# Side-chain replacements in a minibinder against a heavy-metal-associated domain

The target is a heavy-metal-associated domain-containing protein from a Saprospiraceae bacterium.

Target sequence: MDFVVENIKCHGCVNSIKTGLFKIEGVEQVSIDLDSQTIHVDGNADPELIKKSLSGMGYPLLGDNNIIHKAKSYVSCAIGRLDTEAV

Starting minibinder, 70 residues: PELDEENYNYDDVIDYVRDNKDRILDTIERRKRAKGGKSEALDRLARDIRRDFDEAIREIEREQREAESQ

Computed backbone of the complex, before any changes:
């Protein structure tokens, strides 16, 4: 399953997305292509749950962006960077 | 506070960003102390977060002012 989103800026965002999506039952693998802002999800997870989780972290599907999503993406990116530095 | 796409106003978005900025900076300080008080990587992260979140707040405030102008 492929999801083209907005607001992915850096590897901190990648870490946050992986962490959030792996919480969803049925998600087996997650990979992100920063150049195309495309998220590849392997497994039997419900795609509506994936979309909702992505939107909730501030990475809405292409065309669905707003100021709330942008604000959430700043927070998600920072948390992802912090988790990288904490380890 | 949590944000919902259907239940927001500009003040709530600003509060969300500001509250998370403070929480994240507090976490950075605690982790610096756990590492012995010295970390250039965490210092750089804190500076980036202050700069980026303050700029995000200014952008939201600008949009709020534009929305209030009719």
């Amino acid at each position: 399953m492929d999801f083209v989103v907005e607001n992915i800026k850096c590897h901190g965002c990648v870490n946050s997305i992986k962490t959030g999506l792996f919480k969803i039952e049925g998600v087996e693998q997650v990979s992100i292509d920063l150049d195309s802002q495309t998220i590849h999800v392997d497994g039997n997870a419900d795609p509506e749950l994936i979309k909702k989780s992505l939107s909730g972290m501030g990475y809405p599907l292409l065309g669905d962006n707003n100021i709330i999503h942008k604000a959430k993406s700043y927070v998600s990116c920072a948390i992802g960077r912090l988790d990288t530095e904490a380890v | 506070p949590e944000l919902d796409e259907e239940n927001y106003n500009y003040d709530d978005v600003i509060d969300y960003v500001r509250d998370n900025k403070d929480r994240i900076l507090d976490t950075i300080e605690r982790r610096k102390r756990a590492k012995g008080g010295k970390s250039e990587a965490l210092d750089r992260l804190a500076r980036d977060i202050r700069r980026d979140f303050d700029e995000a707040i200014r952008e939201i405030e600008r949009e709020q002012r534009e929305a209030e102008s009719q």

The site is a largely helical stretch near the target's C-terminus. Target Ile67, Ile68, Ala71, Tyr74, Val75, Ala78 and Leu82 offer hydrophobic surface, flanked by the positive charges of Lys70, Lys72 and Arg81. The binder meets it with an N-terminal loop and two helices.

All structures and changes in binding described here come from computation, not experiment. Each candidate is built from the current lead, initially the starting design, and its replacements are carried forward only if it improves on that lead. Replacements always refer to binder residues.

## 1. Asp52→Glu/Glu59→Asp

In the binder's second helix, Asp52 lies against target Tyr74, and Glu59 forms a salt bridge with target Lys70. The modelled interaction is essentially unchanged. The longer Glu52 pairs with target Arg81, while the shorter Asp59 loses its partner, so one salt bridge may compensate for the other.

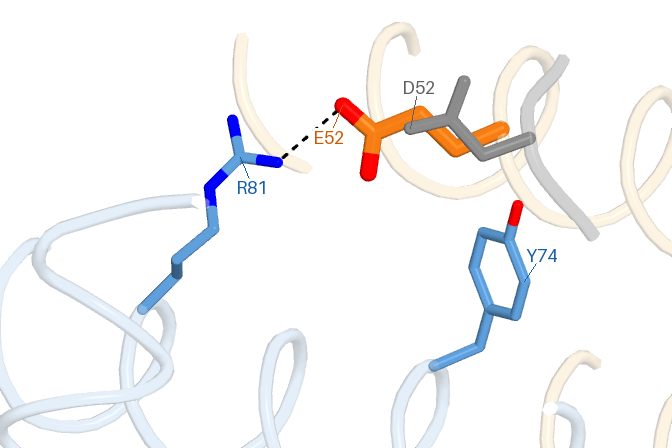
Asp52→Glu beside target Tyr74 and Arg81, with the old side chain gray, the new one orange and target residues blue. These views use one predicted model apiece and draw its polar contacts as dashes; the description keeps to bonds found in a majority of the models.

## 2. Arg31→Thr/Ile60→Val

Arg31, in the first helix, rests on target Leu82 and hydrogen-bonds to its backbone; Ile60, in the second, touches target Ile67. Predicted binding stays about level. Thr31 meets target Ala86 instead, Val60 still reaches Ile67, and binder Ala41 settles against target Glu85. The arginine's hydrogen bond appears dispensable here.

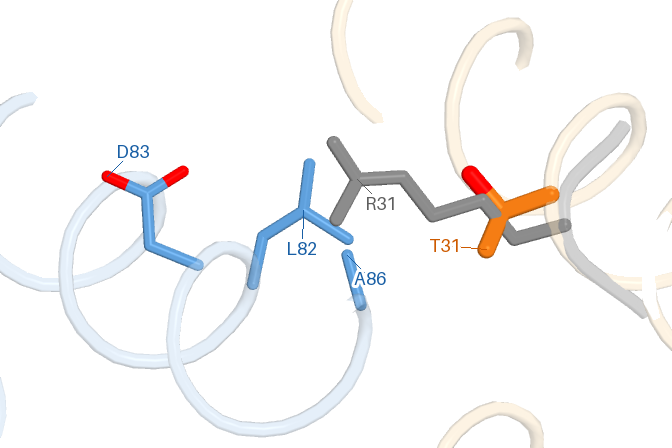
Arg31→Thr with target Leu82, Asp83 and Ala86.

## 3. Leu3→Val/Ala41→Val

Leu3, in the loop, contacts target Ile68, and Ala41, in the second helix, only grazes target Glu85. The candidate is about as likely to bind, by the model. Both valines reproduce the old contacts, which may explain the indifference.

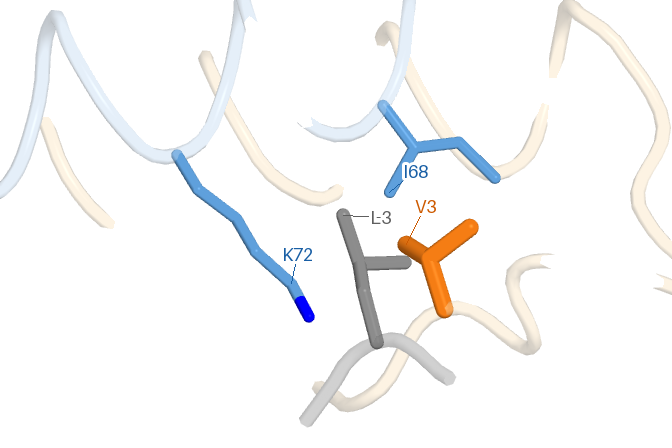
Leu3→Val with target Ile68 and Lys72.

## 4. Tyr8→Phe/Arg31→Glu

The loop's Tyr8 covers target Ile67 and Ile68, while Arg31 engages target Leu82. The modelled interface neither improves nor deteriorates appreciably. Phe8 covers both isoleucines, suggesting that the hydroxyl adds little. Glu31 merely brushes target Ala86, so losing the arginine is again tolerated.

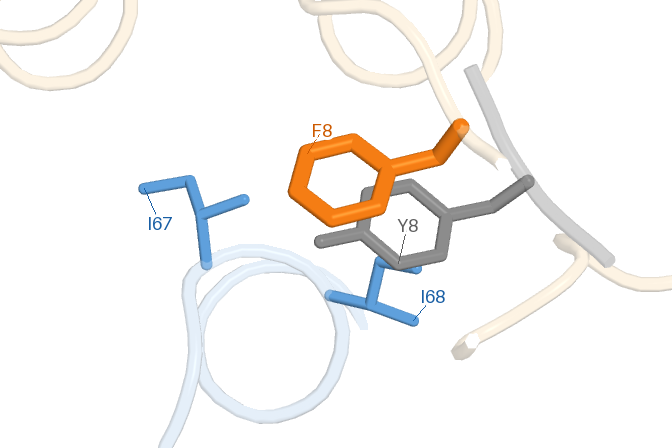
Tyr8→Phe with target Ile67 and Ile68.

## 5. Glu63→Asp/Glu66→Ala

Late in the second helix, Glu63 makes marginal contact with target Ile67, and Glu66 has no lasting partner. The result is a comparable predicted binder. Asp63 remains marginal and Ala66 stays clear of the target, as befits peripheral positions.

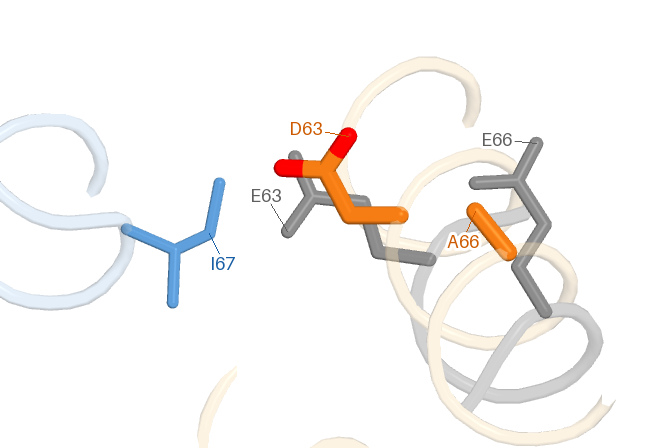
Glu63→Asp/Glu66→Ala near target Ile67.

## 6. Asp19→Ala/Ile49→Leu

Asp19, in the first helix, makes no stable target contact; Ile49, in the second, sits on target Ala78. Little changes in the modelled interaction. Ala19 is equally uninvolved. Leu49 touches both Ala78 and Arg81 of the target, but binder Phe53 leaves target Tyr74, so packing seems redistributed without net gain.

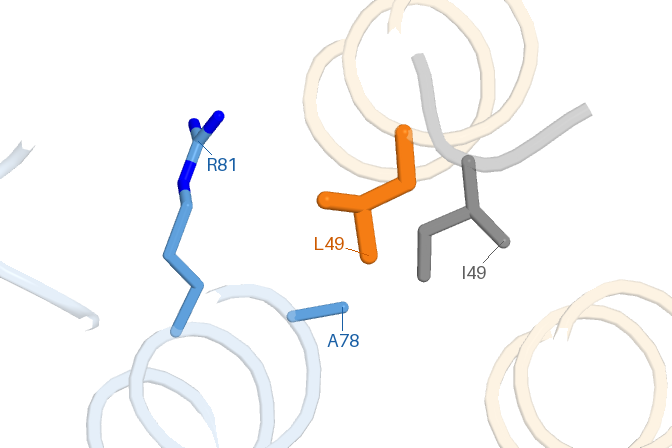
Ile49→Leu with target Ala78 and Arg81.

## 7. Asn20→Trp/Glu59→Asp

Asn20, in the first helix, lies on target Val75, and Glu59 pairs with target Lys70. Predicted binding holds roughly steady. Trp20 spans target Val75 and Ile79, and binder Ile28 gains target Leu82, whereas Asp59 only skims target Tyr74. Added hydrophobic contact may offset the lost salt bridge, or neither may matter much.

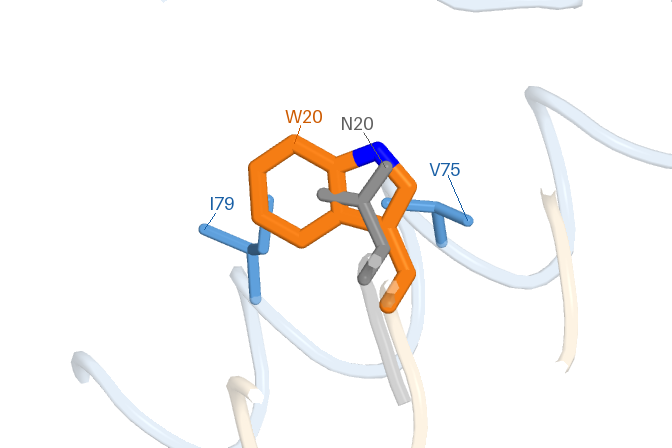
Asn20→Trp with target Val75 and Ile79.

## 8. Leu3→Phe/Val13→Ile

Leu3 contacts target Ile68, while Val13, in the first helix, sits just at the reach of target Ile67, Ile68 and Ala71. The modelled interaction gets stronger, and this candidate becomes the current lead. Phe3 and Ile13 both pack against Ile68, and binder Glu59 gains contact with Ile67. Larger hydrophobic side chains probably enclose Ile68 more fully, although their contributions cannot be separated.

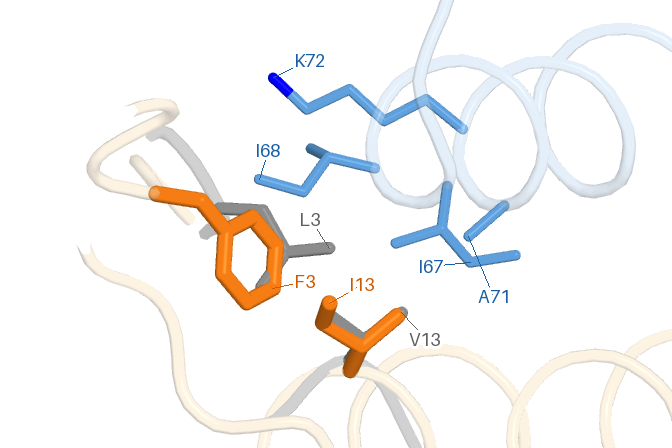
Leu3→Phe/Val13→Ile with target Ile67, Ile68, Ala71 and Lys72.

## 9. Phe3→Tyr/Arg31→Phe

Phe3 rests on target Ile68, and Arg31 holds the backbone and side chain of target Leu82. This is a poorer predicted binder. Tyr3 leaves Ile68 and scarcely reaches target Lys72; Phe31 lies on target Leu82 and Ala86 without the hydrogen bond. Since earlier candidates tolerate losing that bond, the displaced tyrosine is the likelier cause, though bulk at position 31 may contribute.

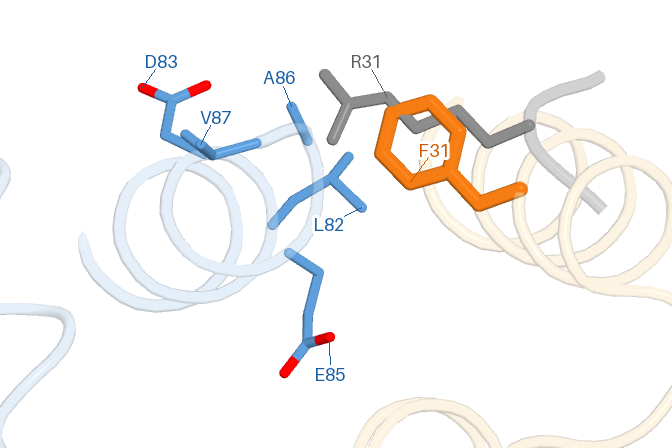
Arg31→Phe with target Leu82, Asp83, Glu85, Ala86 and Val87.

## 10. Asp19→Ala/Ala41→Lys

Asp19 has no regular partner, and Ala41 lightly touches target Glu85. By the model, binding is about as likely as before. Neither new residue engages the target, so the opposite charges of Lys41 and Glu85 yield no salt bridge. Elsewhere, binder Asp52 moves from target Tyr74 to Arg81, Glu59 trades target Ile67 for a hydrogen bond to Tyr74, and Tyr10 meets Ile67, apparently to little net effect.

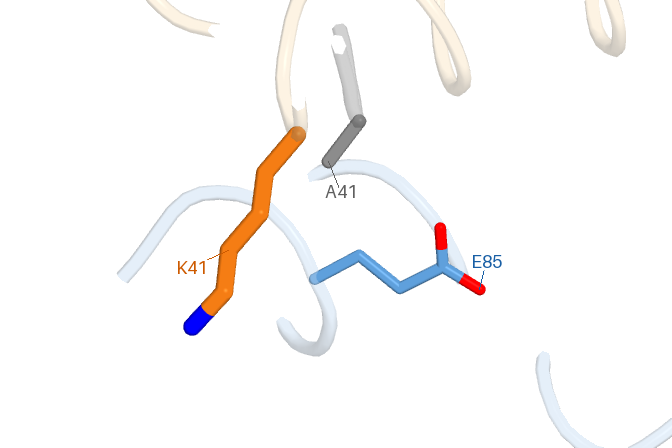
Ala41→Lys near target Glu85.

## 11. Glu5→Asp/Val17→Phe

The loop's Glu5 lies along target Ile68 and hydrogen-bonds to target His69; Val17, in the first helix, faces target Ala71. The modelled interface deteriorates sharply. Asp5 forms a salt bridge with target Lys72 instead, and Phe17 touches target Ala71 and Tyr74. The binder's first helix gains contacts, but in the second, Asp52 loses Tyr74 and both Glu59 and Glu63 lose target Ile67. The ring may wedge that helix away, and the shorter acid may anchor the loop less well.

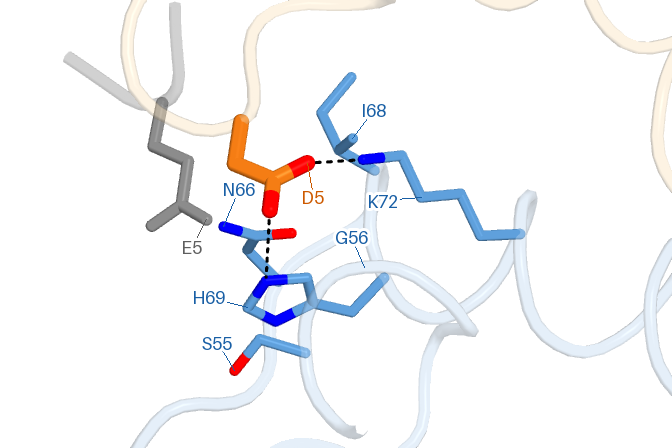
Glu5→Asp with target Asn66, Ile68, His69 and Lys72 among the residues drawn.

## 12. Tyr8→Leu/Glu63→Asp

Tyr8 spans target Ile67 and Ile68, and Glu63 now rests on Ile67. The candidate is a better predicted binder and takes over as the current lead. Leu8 and Asp63 retain those contacts, while binder Glu5 switches its hydrogen bond from target His69 to Asn66. Leucine may fit the isoleucines more comfortably than a ring does. Glu63→Asp has little effect in candidate 5, which points to Leu8 without isolating it.

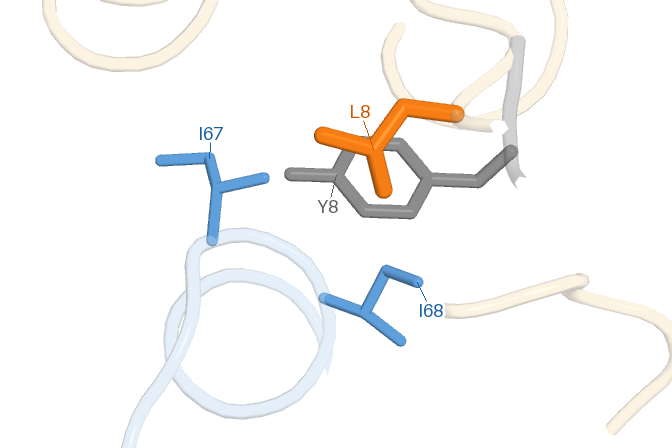
Tyr8→Leu with target Ile67 and Ile68.

## 13. Tyr10→Leu/Ile60→Leu

Tyr10, early in the first helix, grazes target Ile67, which Ile60 contacts from the second. The modelled interaction gets much weaker. Both leucines and binder Ile13 now pack on Ile67, but Leu8 loses it, and Glu5 releases target Asn66 and Ile68. Crowding around Ile67 plausibly dislodges the loop. New salt bridges, from binder Asp52 to target Arg81 and Asp63 to target Lys70, do not compensate.

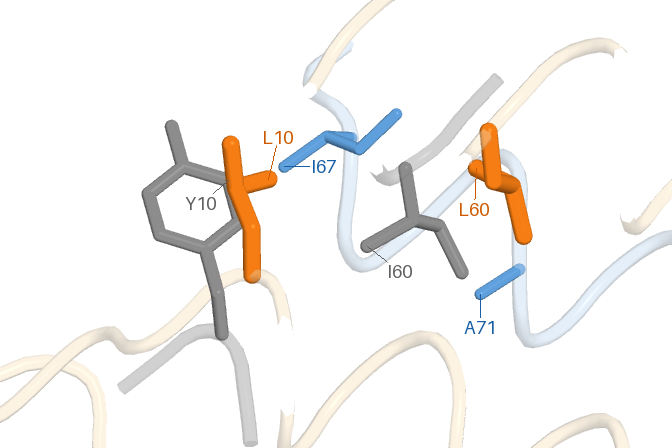
Tyr10→Leu/Ile60→Leu with target Ile67 and Ala71.

## 14. Phe3→Tyr/Glu5→Leu

In the current lead, Phe3 lies across target Ile68 and Lys72, while Glu5 touches Ile68 and hydrogen-bonds to target Asn66. Binding becomes far less likely, by the model. Tyr3 has no stable contact, and Leu5 moves to target Gly56, its backbone hydrogen-bonding to Lys72. Binder Leu8 abandons target Ile67 and Ile68 for Lys72, which binder Tyr16 loses. The loop is rearranged, perhaps because leucine cannot supply the side-chain hydrogen bond and tyrosine's hydroxyl suits the hydrophobic patch poorly.

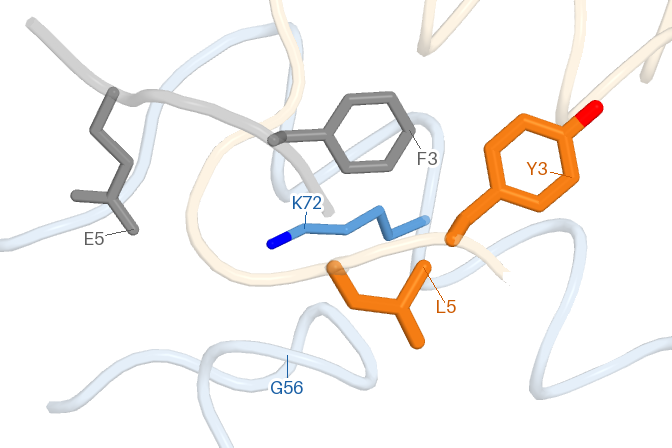
Phe3→Tyr/Glu5→Leu with target Gly56 and Lys72, the old binder superimposed on the new pose.

## 15. Glu5→Asp/Ile60→Val

Glu5 links target Asn66 and Ile68, and Ile60 sits on target Ile67. A markedly poorer predicted binder results. Asp5 hydrogen-bonds to target His69, binder Phe3 slips off Ile68, and Leu8 loses Ile67. Val60 keeps its contact and is tolerated in candidate 2, so suspicion falls mainly on the shortened acid.

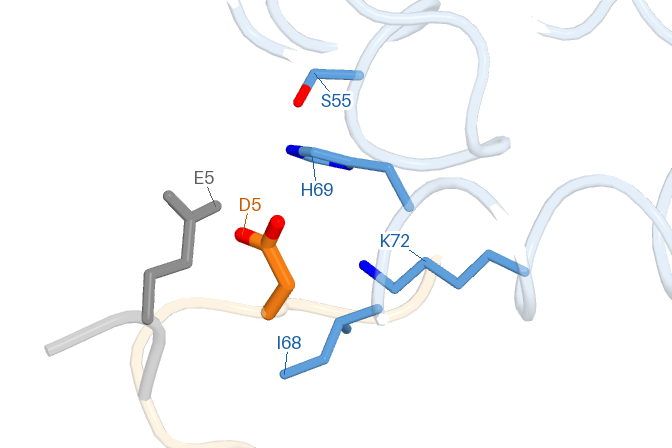
Glu5→Asp with target Ser55, Ile68, His69 and Lys72, the old binder superimposed on the new pose.

## 16. Leu8→Ala/Val17→Leu

Leu8 bridges target Ile67 and Ile68, and Val17 faces target Ala71. The modelled interface deteriorates substantially. Ala8 reaches only Ile68, while Leu17 stays on Ala71. Binder Tyr10 and Ile13 move onto Ile67, but Phe3 loses target Lys72, Glu5 loses target Asn66, and Asp52 loses target Tyr74. Alanine probably underfills its place, and extra bulk at position 17 may disturb the second helix, as in candidate 11.

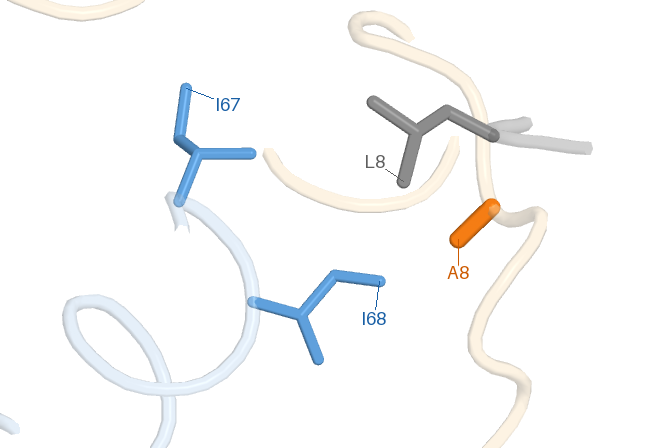
Leu8→Ala with target Ile67 and Ile68.

## 17. Asp4→Ser/Glu5→Asp

In the loop, Asp4 brushes target Ile68, and Glu5 holds both Ile68 and target Asn66. The modelled interaction weakens greatly. Ser4 has no persistent contact, and Asp5 only faintly touches the glutamate's partners. Every candidate carrying Asp5 fares badly, suggesting that the extra methylene of glutamate matters, although this replacement never occurs alone.

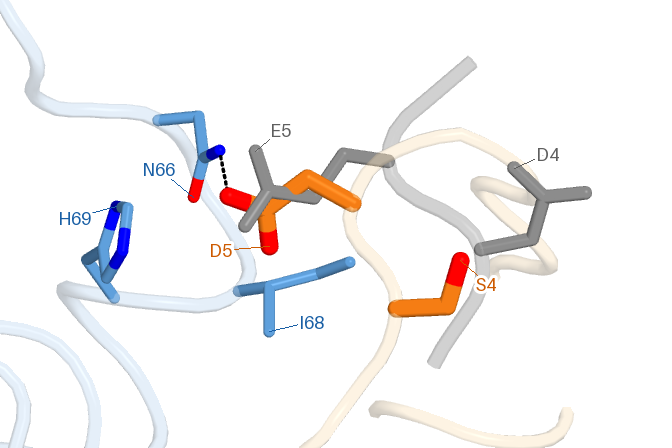
Asp4→Ser/Glu5→Asp with target Asn66, Ile68 and His69.

## 18. Phe3→Leu/Lys35→Ala

Phe3 covers target Ile68 and Lys72; Lys35, in the first helix, lies against target Val87 and hydrogen-bonds to its backbone. The candidate is much less likely to bind, by the model. Leu3 retains only Ile68, and Ala35 leaves the target. Binder Glu5 returns from target Asn66 to His69, and Asp63 loses target Ile67. Contacts disappear at both ends of the site, so either replacement could be responsible.

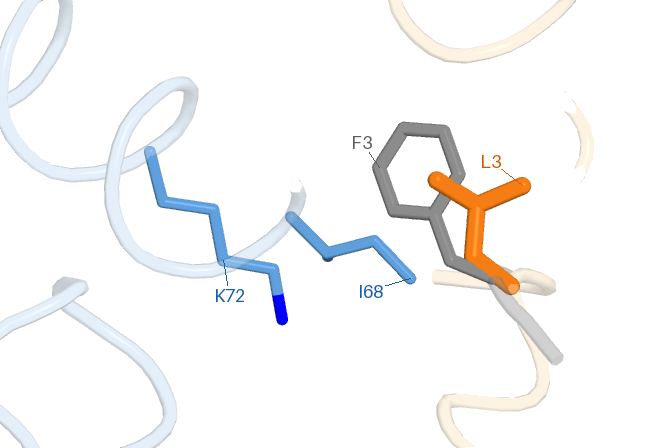
Phe3→Leu with target Ile68 and Lys72.

## What the target asks of a binder

The best design is candidate 12, which carries Leu3→Phe/Tyr8→Leu/Val13→Ile/Glu63→Asp. It is a far better predicted binder than the starting design, with a confidently modelled interface.

Final sequence: PEFDEENLNYDDIIDYVRDNKDRILDTIERRKRAKGGKSEALDRLARDIRRDFDEAIREIERDQREAESQ

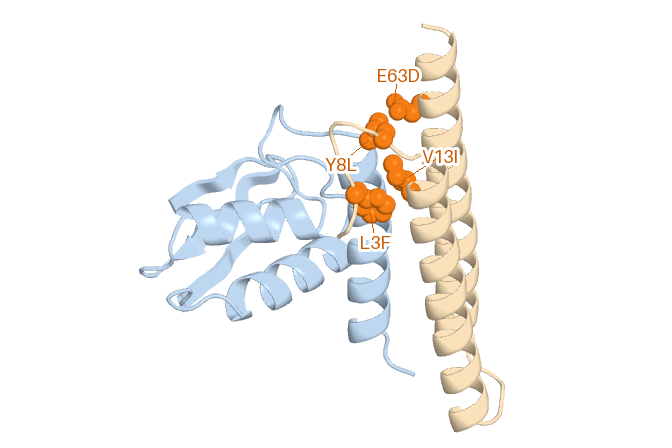
The final complex, with the target pale blue, the binder pale orange and side chains that differ from the start as orange spheres.

The predictions chiefly favor a well-fitted hydrophobic cover over target Ile67 and Ile68: phenylalanine at binder position 3, leucine at 8 and isoleucine at 13, with isoleucine or valine at 60. They also favor glutamate at 5, long enough to lie along Ile68 while hydrogen-bonding to Asn66. Because replacements come in pairs, these individual preferences remain inferences.

Along the rest of the site, the favored design keeps a compact Val17 opposite target Ala71 and a hydrophobic Ile49 or its leucine equivalent over Ala78. Its Tyr16 and Phe53 cover target Val75, Leu45 meets Leu82, and Asp48 pairs with Arg81, though none of these is varied. Lys35, which reaches the backbone of target Val87, seems worth retaining. Positions 19, 31, 41 and 66 accept some change with little predicted effect.

The predictions argue against tyrosine at 3, aspartate or leucine at 5, alanine at 8, larger residues at 17, and leucines together at 10 and 60. In these models, extra salt bridges do not make up for disturbed packing around the target's Ile67 and Ile68.